Substitutions in an antibody against an archaeal DUF59 protein

The starting design is an antibody Fv modelled against a DUF59 domain-containing protein from Archaea. Every structure and binding outcome described here comes from computational prediction, and none has been measured.

Target: MSTRSYAKLQRQVAEVFANWQDPHGRGSLNENGDLKGIEISESGQIRMAINPAHPHCPCCLIDFRDLRTTLLKNKRINSVEINIIGIPANNRWANAINE

Starting design: VH: QVQLVQSGAEVKKPGASVKVSCKASGYTFNFYAIHWVRQAPGQGLEWMGTILYLIGATNYAQKFQGRVSMTRDTSTSTVYMELSSLRYEDTAVYYCARLDPKRDPTTGRIYNAGLDYWGQGTLVTVSS VL: QSVLTQPASVSGSPGQSITISCTGTSSDVLSSNDVSWYQQHPGKAPKLMIYEVSERPSGVSSRFSGSKSGNTASLTISGLQAEDEADYYCFSDTGYSGAVFGGGTKLTVL

Here is the predicted structure of the unmutated complex.
């Protein structure tokens, strides 16, 4: 995509994260420390690394699926992969989220 | 009409294991957790651990690490709790309880709704 | 030895209001909105009374209310009735270490 379109995409993604409130009342993704890394390609691919604070909570599992679904509503985003780190059963979490 | 029906009472000797079942019926199996909670005679509620039903991920109270195992069978809508190396102080009523996420109808956001459905309890007696 | 401390007992007369406290032993214990309260009558399974600090499930009387300030959650029962006599437990999701019940409070209605 163009430089201007890429900059707009980056701002739109940042706005989603700034307003994405934690289900446990721990603030937004920008504040709560759960988001450990993100890569946004110029082709509209997003890869994220999340360390959940509540690795046993079904609400967090649904919340990350909702986040992925919300990001995919943006026409400039072609794929979203949310990787789970720092907890047991990382792969089962990621499989359920990225389905 | 979610119901949690547990297996019957058990009498075990010290050093044995017990496996308690919790069969769920009702409409919502996808994104809930089953918590296991025990209560010794005359004592309060003690959290043992939880299992995420959809993916089988578990989290155990540190006190029970190495002695407790929680599993599920999605074909029968059943969750199991197995406690090994039983001691006299493991004599208790063992409950399963369901934690349901709720969706805020205004914002669409997900949050925990507490342990809203409880099984009837299973008495496990450890005696010689 | 719970990290959530409740008074062992509270009492009140019919028609009065009472409050049961639930205090974390450190500032991290009640840092989230994952506070729920359970009523237990003798020989019965616990019943959810309050979740998310202050929300009531369908079918729970508006006489029951919850709040949290700092590291203390509170359950308030107004208009006490004889059937309110029971044990009450707070419960919280503490993150990586899992979840925990308070030690419980016996409510006596005089």
């Amino acid at each position: 995509m163009s430089t201007r379109s890429y900059a707009k995409l980056q701002r739109q993604v940042a706005e989603v994260f700034a307003n994405w409130q934690d289900p446990h009342g721990r603030g937004s993704l920008n504040e709560n420390g759960d988001l450990k890394g993100i890569e946004i390609s110029e082709s509209g691919q997003i890869r994220m690394a999340i360390n959940p604070a509540h690795p046993h909570c079904p609400c967090c599992l649904i919340d990350f699926r909702d986040l992925r679904t919300t990001l995919l509503k943006n026409k400039r985003i072609n794929s979203v992969e949310i990787n789970i780190i720092g907890i047991p059963a990382n792969n089962r979490w990621a499989n359920a989220i990225n389905e | 009409q979610v119901q949690l029906v547990q297996s019957g009472a058990e009498v075990k000797k010290p050093g044995a294991s017990v496996k308690v079942s919790c069969k769920a019926s009702g409409y919502t199996f996808n994104f809930y957790a089953i918590h296991w909670v025990r209560q010794a005679p005359g004592q309060g509620l003690e959290w043992m651990g939880t299992i995420l039903y959809l993916i089988g991920a578990t989290n155990y109270a540190q006190k029970f690490q190495g002695r407790v195992s929680m599993t599920r069978d999605t074909s029968t809508s059943t969750v199991y709790m197995e406690l090994s190396s039983l001691r006299y102080e493991d004599t208790a009523v063992y409950y399963c309880a369901r934690l349901d996420p709720k969706r805020d109808p205004t914002t669409g956001r997900i949050y925990n709704a507490g342990l809203d459905y409880w099984g009837q309890g299973t008495l496990v007696t450890v005696s010689s | 030895q719970s990290v959530l401390t409740q008074p062992a007992s509270v009492s009140g007369s019919p028609g009065q209001s009472i409050t049961i406290s639930c205090t974390g032993t450190s500032s991290d214990v009640l840092s989230s909105n994952d506070v729920s309260w359970y009523q237990q009558h003798p020989g019965k399974a616990p019943k959810l009374m309050i979740y998310e600090v202050s929300e009531r499930p369908s079918g729970v009387s508006s006489r029951f209310s919850g709040s949290k300030s700092g590291n203390t959650a509170s359950l308030t029962i107004s208009g006490l009735q004889a059937e309110d006599e029971a044990d009450y437990y707070c419960f919280s999701d503490t993150g990586y270490s899992g979840a925990v019940f308070g030690g419980g409070t016996k409510l006596t209605v005089l």

Antibody residues carry H: for the heavy chain or L: for the light chain and are numbered sequentially along each. Unprefixed residues belong to the target.

The heavy chain gathers H:Phe31, H:Ala33, H:Leu99, H:Pro101 and H:Ile110 around a nonpolar helical patch formed by Pro58, Cys59, Leu61 and Ile62, while H:Arg103 makes a salt bridge to Asp66. CDR-H2 reaches His56, Arg92 and Trp93. The light chain meets the target's loops, hydrogen bonding to His24, Ala53, His54 and His56. Each round is compared with the working design, the best so far, which is initially this antibody.

1. Is the H:I110Y/L:A99F variant predicted to be a stronger binder than the working design? Prediction: No, weaker. H:Tyr110 keeps the isoleucine's contact with Ile62 but loses Cys59, while L:Phe99 reaches His56, which the alanine did not. The Asp66 salt bridge disappears, as do the hydrogen bonds from H:Asn59 to His56 and L:Tyr96 to Ala53. Either new ring may be too bulky.

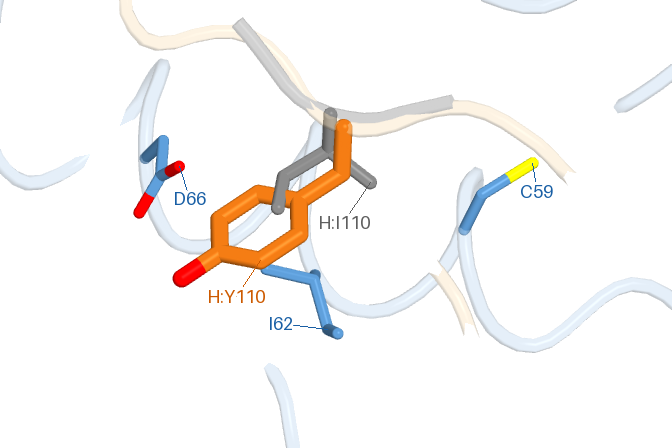
H:I110Y beside Cys59, Ile62 and Asp66, with the old side chain gray, the new one orange and target residues blue. The close-ups each come from a single predicted structure, whose polar contacts are dashed; a bond that most other predictions lack is treated as absent in the text.

2. Is the H:I55R/H:Y111V variant expected to bind the target worse? Prediction: Yes, far worse. H:Ile55 originally rests against Arg92 and Trp93, whereas H:Tyr111 only grazes Cys59. The variant cannot be placed reliably on the target, so its contacts are unknown. Repulsion between H:Arg55 and Arg92 is plausible, but the valine could also contribute.

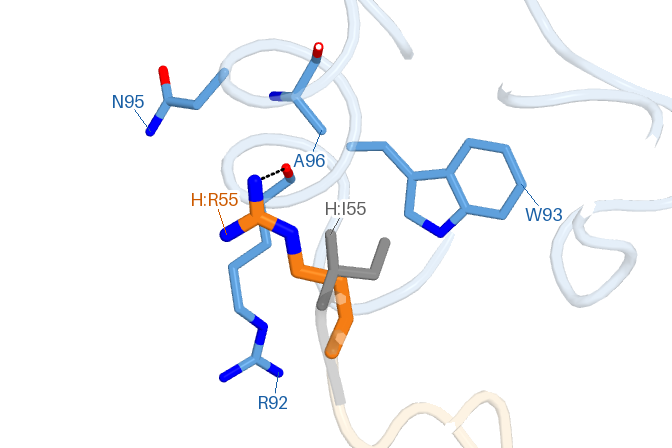
H:I55R with Arg92, Trp93, Asn95 and Ala96.

3. Does H:R109M/L:G95T show enhanced computed affinity over the working design? Prediction: No, diminished. H:Met109 lies against Gln21, where arginine skimmed Asp22 and Pro23. L:Thr95 presses on Ala53, in a loop that glycine only brushed. Meanwhile, the hydrogen bonds from H:Gly56 to Arg92 and H:Asn59 to His56 are lost, suggesting that the added packing unsettles CDR-H2.

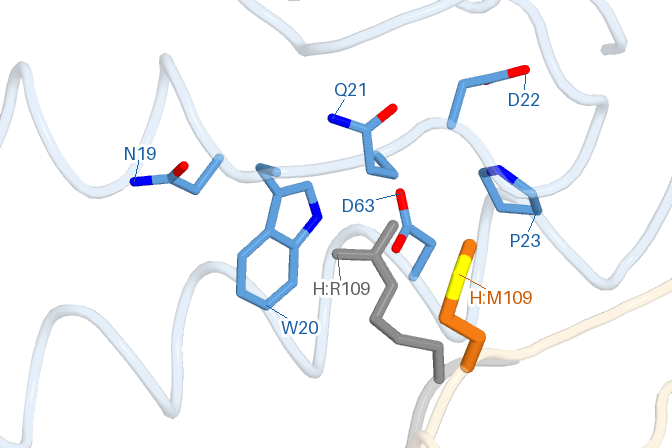
H:R109M with the target stretch from Asn19 to Pro23, and Asp63.

4. What is the call on H:N112L: keep, cut, or indifferent? Prediction: Cut; modelled binding worsens. Leucine retains the asparagine's contact with Cys59 and adds Cys57, so the contacts alone do not explain the decline. This position near His24 may prefer a polar side chain.

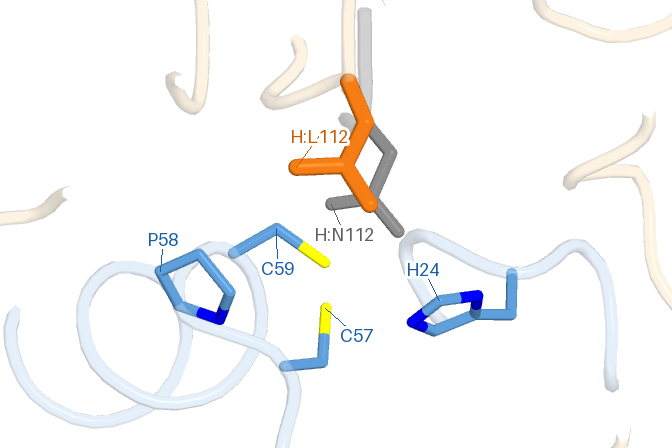
H:N112L among His24, Cys57, Pro58 and Cys59.

5. Does H:F31Y leave predicted binding better or worse than that of the working design? Prediction: Better. Like phenylalanine, tyrosine at this CDR-H1 position lies against Leu61, Ile62 and Arg65. The ring preserves the nonpolar fit along the helix, and its hydroxyl may suit the charged end of Arg65. H:F31Y joins the working design.

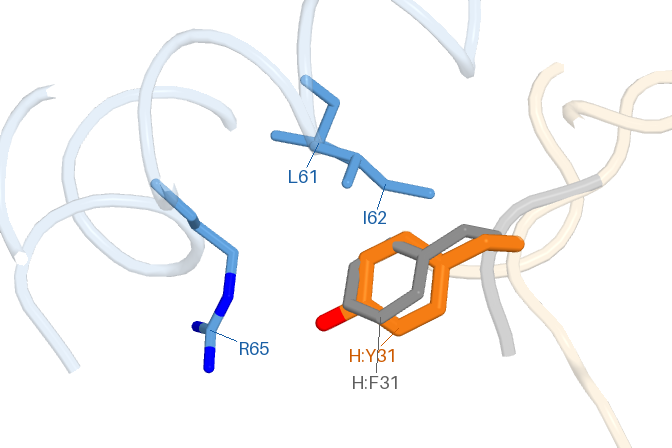
H:F31Y beside Leu61, Ile62 and Arg65.

6. Is H:R103K/L:D34Y expected to make a stronger binder than the working design? Prediction: No, weaker. Lysine preserves the salt bridge to Asp66, and the CDR-L1 tyrosine still hydrogen bonds to His24 while also reaching Cys57. Packing increases elsewhere, but H:Asn59 loses its hydrogen bond to His56 and H:Arg109 its bond to the Pro23 backbone. Those polar losses may outweigh the gains.

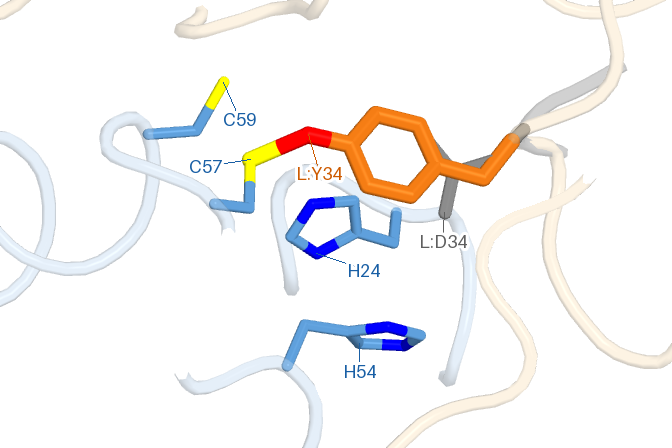
L:D34Y with His24, His54, Cys57 and Cys59.

7. Is the L:Y96K variant predicted to bind the target worse? Prediction: No, better. Tyrosine at this CDR-L3 position leans on Pro55 and Ile87. Lysine keeps the Pro55 contact and the backbone hydrogen bond with Ala53, settles against that alanine, and adds a hydrogen bond to Asn51. A flexible chain with a polar tip seems to suit this loop. L:Y96K is carried forward.

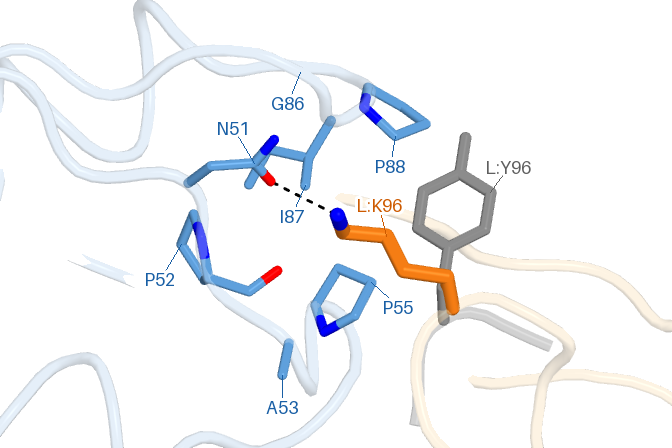
L:Y96K near Asn51, Ala53, Pro55 and Ile87.

8. Does H:I55N show enhanced modelled affinity over the working design? Prediction: No, diminished. Asparagine stays against Arg92 and even adds a hydrogen bond to its backbone, but gives up Trp93. Nearby in CDR-H2, H:Leu52 leaves His56 and H:Gly56 loses its bond to Arg92. The new polar contact appears to be a poor trade for hydrophobic packing.

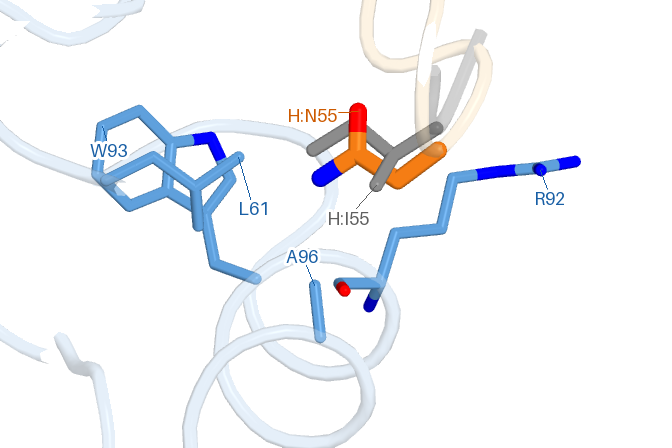
H:I55N with Leu61, Arg92, Trp93 and Ala96.

9. Keep, cut, or indifferent: which applies to H:A33S/H:Y111R? Prediction: Keep; computed binding improves. Serine sits against Pro58 as alanine did, and arginine, like tyrosine, only grazes Cys59. The differences lie elsewhere. H:Arg109 gains contact with Trp20 and shifts its hydrogen bond from the backbone of Pro23 to that of Gln21. H:Asn59 switches from the Pro55 backbone to His56, and H:Arg72 is no longer close to the like-charged Arg92. The benefit seems indirect and cannot be assigned to either substitution. Both enter the working design.

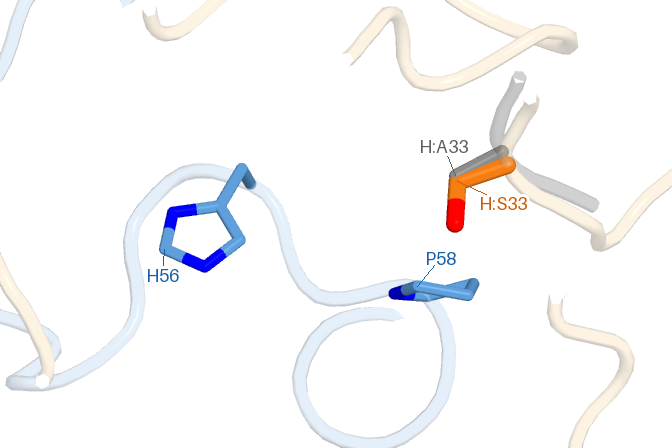
H:A33S beside His56 and Pro58.

10. Does H:G56D leave the antibody with better or worse predicted binding? Prediction: Neither; it looks about equal. This position hydrogen bonds to Arg92 through its backbone, which aspartate can do as well as glycine. The new negative charge forms no salt bridge, perhaps explaining the lack of gain. Glycine stays.

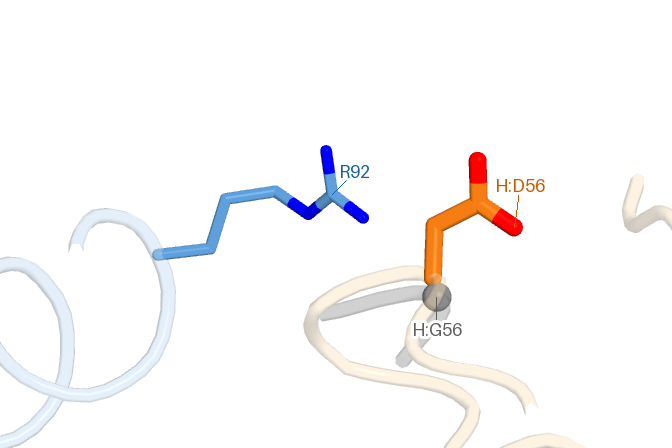
H:G56D next to Arg92.

11. Is the H:I55T variant modelled as a stronger binder than the working design? Prediction: No, far weaker. Threonine retains the backbone bond to Arg92 and the contacts with Arg92 and Trp93, so local contacts do not explain so large a drop. H:Thr58 gains a backbone bond to His56, but the bonds from H:Asn59 to His56 and L:Asp93 to His54 break, and H:Ile110 leaves Asp63. A smaller, more polar residue may change how the antibody sits.

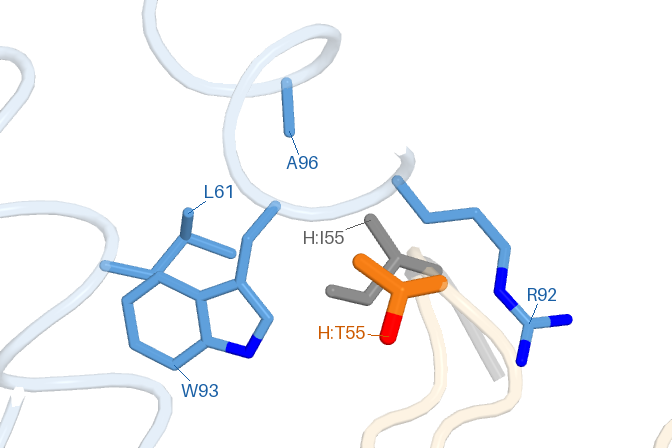
H:I55T with Leu61, Arg92, Trp93 and Ala96.

12. Is H:N59H expected to make the antibody bind worse? Prediction: No, about equally. Histidine touches and hydrogen bonds to His56 just as asparagine does, so either polar side chain seems adequate. An added bond from L:Asn33 to the His24 backbone brings no clear advantage, and the working design is unchanged.

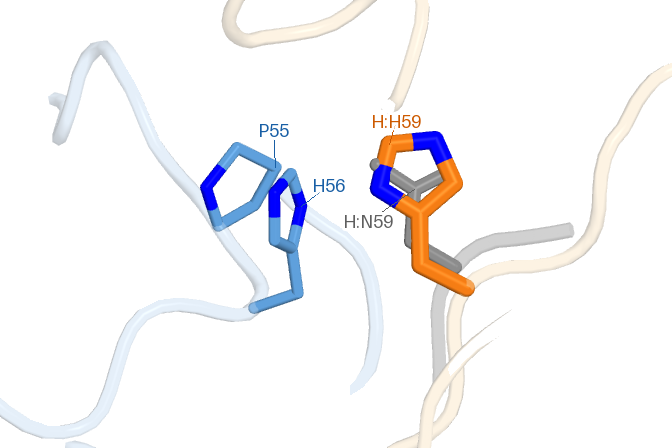
H:N59H beside Pro55 and His56.

13. Does L:G95S show enhanced predicted affinity over the working design? Prediction: No, diminished. Glycine skims the loop from Ala53 to His56, and serine makes similarly faint contact, without Pro55. This small difference explains little. CDR-L3 may need the compactness or backbone freedom of glycine, which would also fit round 3.

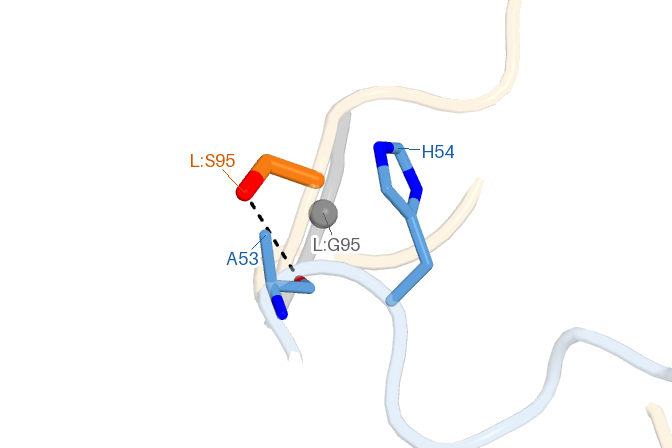
L:G95S beside Ala53 and His54.

14. What is the verdict on H:L54R/H:P101Y: keep, cut, or indifferent? Prediction: Cut; modelled binding worsens. H:Arg54 meets Leu61 more fully than leucine did and forms a salt bridge to Glu99. However, H:Tyr101 loses the proline's contact with Pro58, keeping only Cys59 and Ile62. H:Ser33 also leaves Pro58, H:Ile110 leaves Asp63, and L:Asn33 loses its bond to Pro23. A looser fit around the helix may cost more than the salt bridge provides.

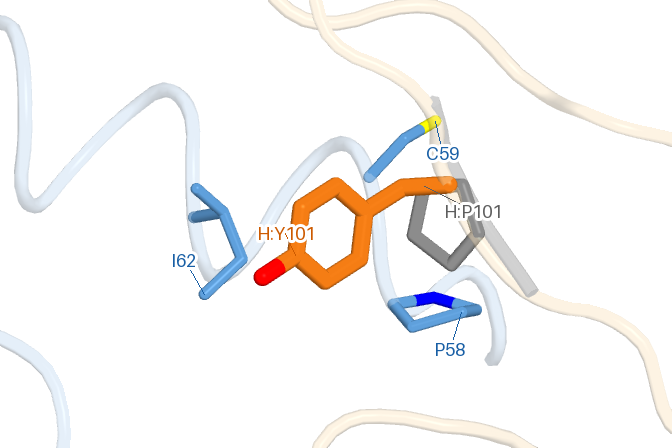
H:P101Y with Pro58, Cys59 and Ile62.

15. Does L:K96S/L:S97H leave computed binding better or worse? Prediction: Worse. Lysine hydrogen bonds to Asn51 and Ala53 and lies along Ala53, Pro55 and Ile87, whereas serine hardly reaches even Ala53. Neither L:Ser97 nor L:His97 makes lasting contact. Losing the lysine's reach is the likelier cause, although this round does not separate the substitutions.

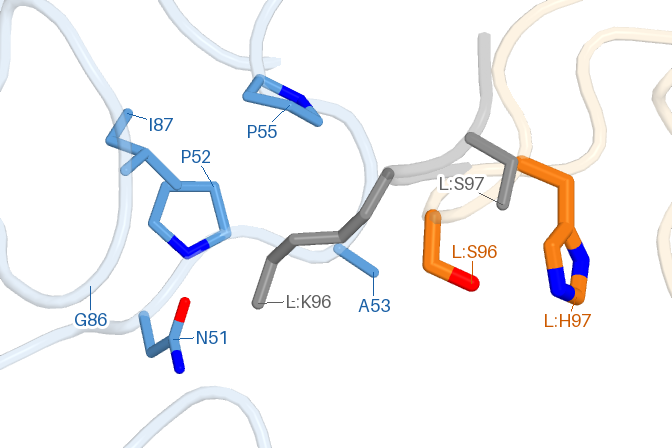
L:K96S/L:S97H near Asn51, Ala53, Pro55 and Ile87.

16. Is the H:I110R variant predicted to be a stronger binder than the working design? Prediction: No, weaker. Isoleucine covers Cys59, Ile62 and Asp63, but arginine keeps only Ile62 and pairs with neither nearby aspartate. The salt bridge from H:Arg103 to Asp66 and the bond from L:Asn33 to Pro23 also vanish. Together with round 1, this suggests that large side chains fit poorly here.

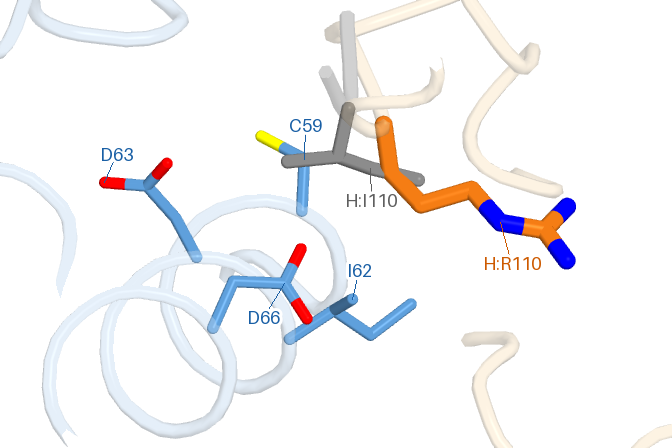
H:I110R with Cys59, Ile62, Asp63 and Asp66.

17. Is the H:I110V variant expected to bind the target worse? Prediction: No, about equally. Valine is a carbon smaller but still covers Cys59, Ile62 and Asp63. A compact, branched, nonpolar side chain appears sufficient against this helix. The working design keeps isoleucine.

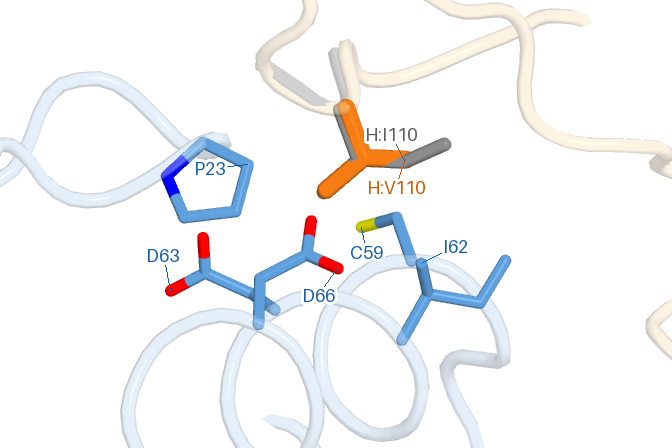
H:I110V with Pro23, Cys59, Ile62, Asp63 and Asp66.

18. Does H:N112Q show enhanced computed affinity over the working design? Prediction: No, comparable. In the working design, H:Asn112 hydrogen bonds to His24, while glutamine only brushes Pro23, His24 and Cys59. That bond therefore seems dispensable, and an amide seems better tolerated than the leucine of round 4. Asparagine stays.

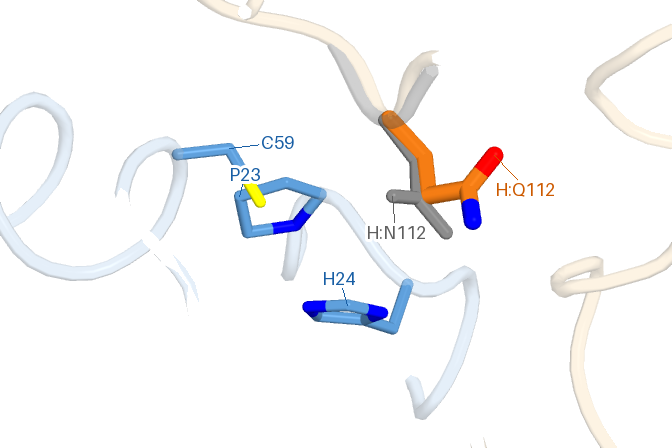
H:N112Q among Pro23, His24 and Cys59.

The best design overall carries H:F31Y/H:A33S/H:Y111R/L:Y96K. It is predicted to bind far better than the starting antibody, and its interface is modelled with confidence.

Final design: VH: QVQLVQSGAEVKKPGASVKVSCKASGYTFNYYSIHWVRQAPGQGLEWMGTILYLIGATNYAQKFQGRVSMTRDTSTSTVYMELSSLRYEDTAVYYCARLDPKRDPTTGRIRNAGLDYWGQGTLVTVSS VL: QSVLTQPASVSGSPGQSITISCTGTSSDVLSSNDVSWYQQHPGKAPKLMIYEVSERPSGVSSRFSGSKSGNTASLTISGLQAEDEADYYCFSDTGKSGAVFGGGTKLTVL

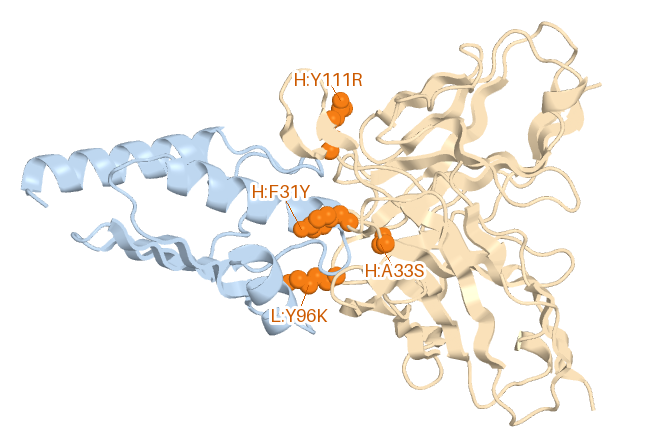
The whole final complex, with the target pale blue, the antibody pale orange and the side chains that differ from the start as orange spheres.

On the target's helical patch, the predictions favor close, mostly nonpolar packing. H:Ser33, H:Leu52, H:Leu99 and H:Pro101 surround Pro58, and isoleucine or valine at H:110 covers Cys59 and Ile62. H:Tyr31 supplies both an aromatic ring and, in the final complex, a hydrogen bond to Arg65. Positive side chains meet the neighboring acids, with H:Arg103 pairing with Asp66 and H:Arg109 with Asp63. Against Arg92 and Trp93, hydrophobic H:Ile55 is preferred to every replacement tried.

Along the target's loops, the predictions favor hydrogen bonding. L:Asn33 and L:Asp34 engage His24, L:Asp93 engages His54 and His56, and asparagine or histidine at H:59 also serves His56. The long L:Lys96 reaches Asn51, with glycine preferred beside it at L:95, and an amide suits H:112.

The predictions argue most strongly against polar or charged residues at H:55, and also against large side chains at H:110, leucine at H:112 and added bulk at L:95. Tyrosine at H:101 or L:34 and serine at L:96 are suspect too, though each was tried only alongside another substitution. Across the interface, the favored designs preserve the fit around Pro58, Cys59 and Trp93, and new contacts gained at its expense do not improve predicted binding.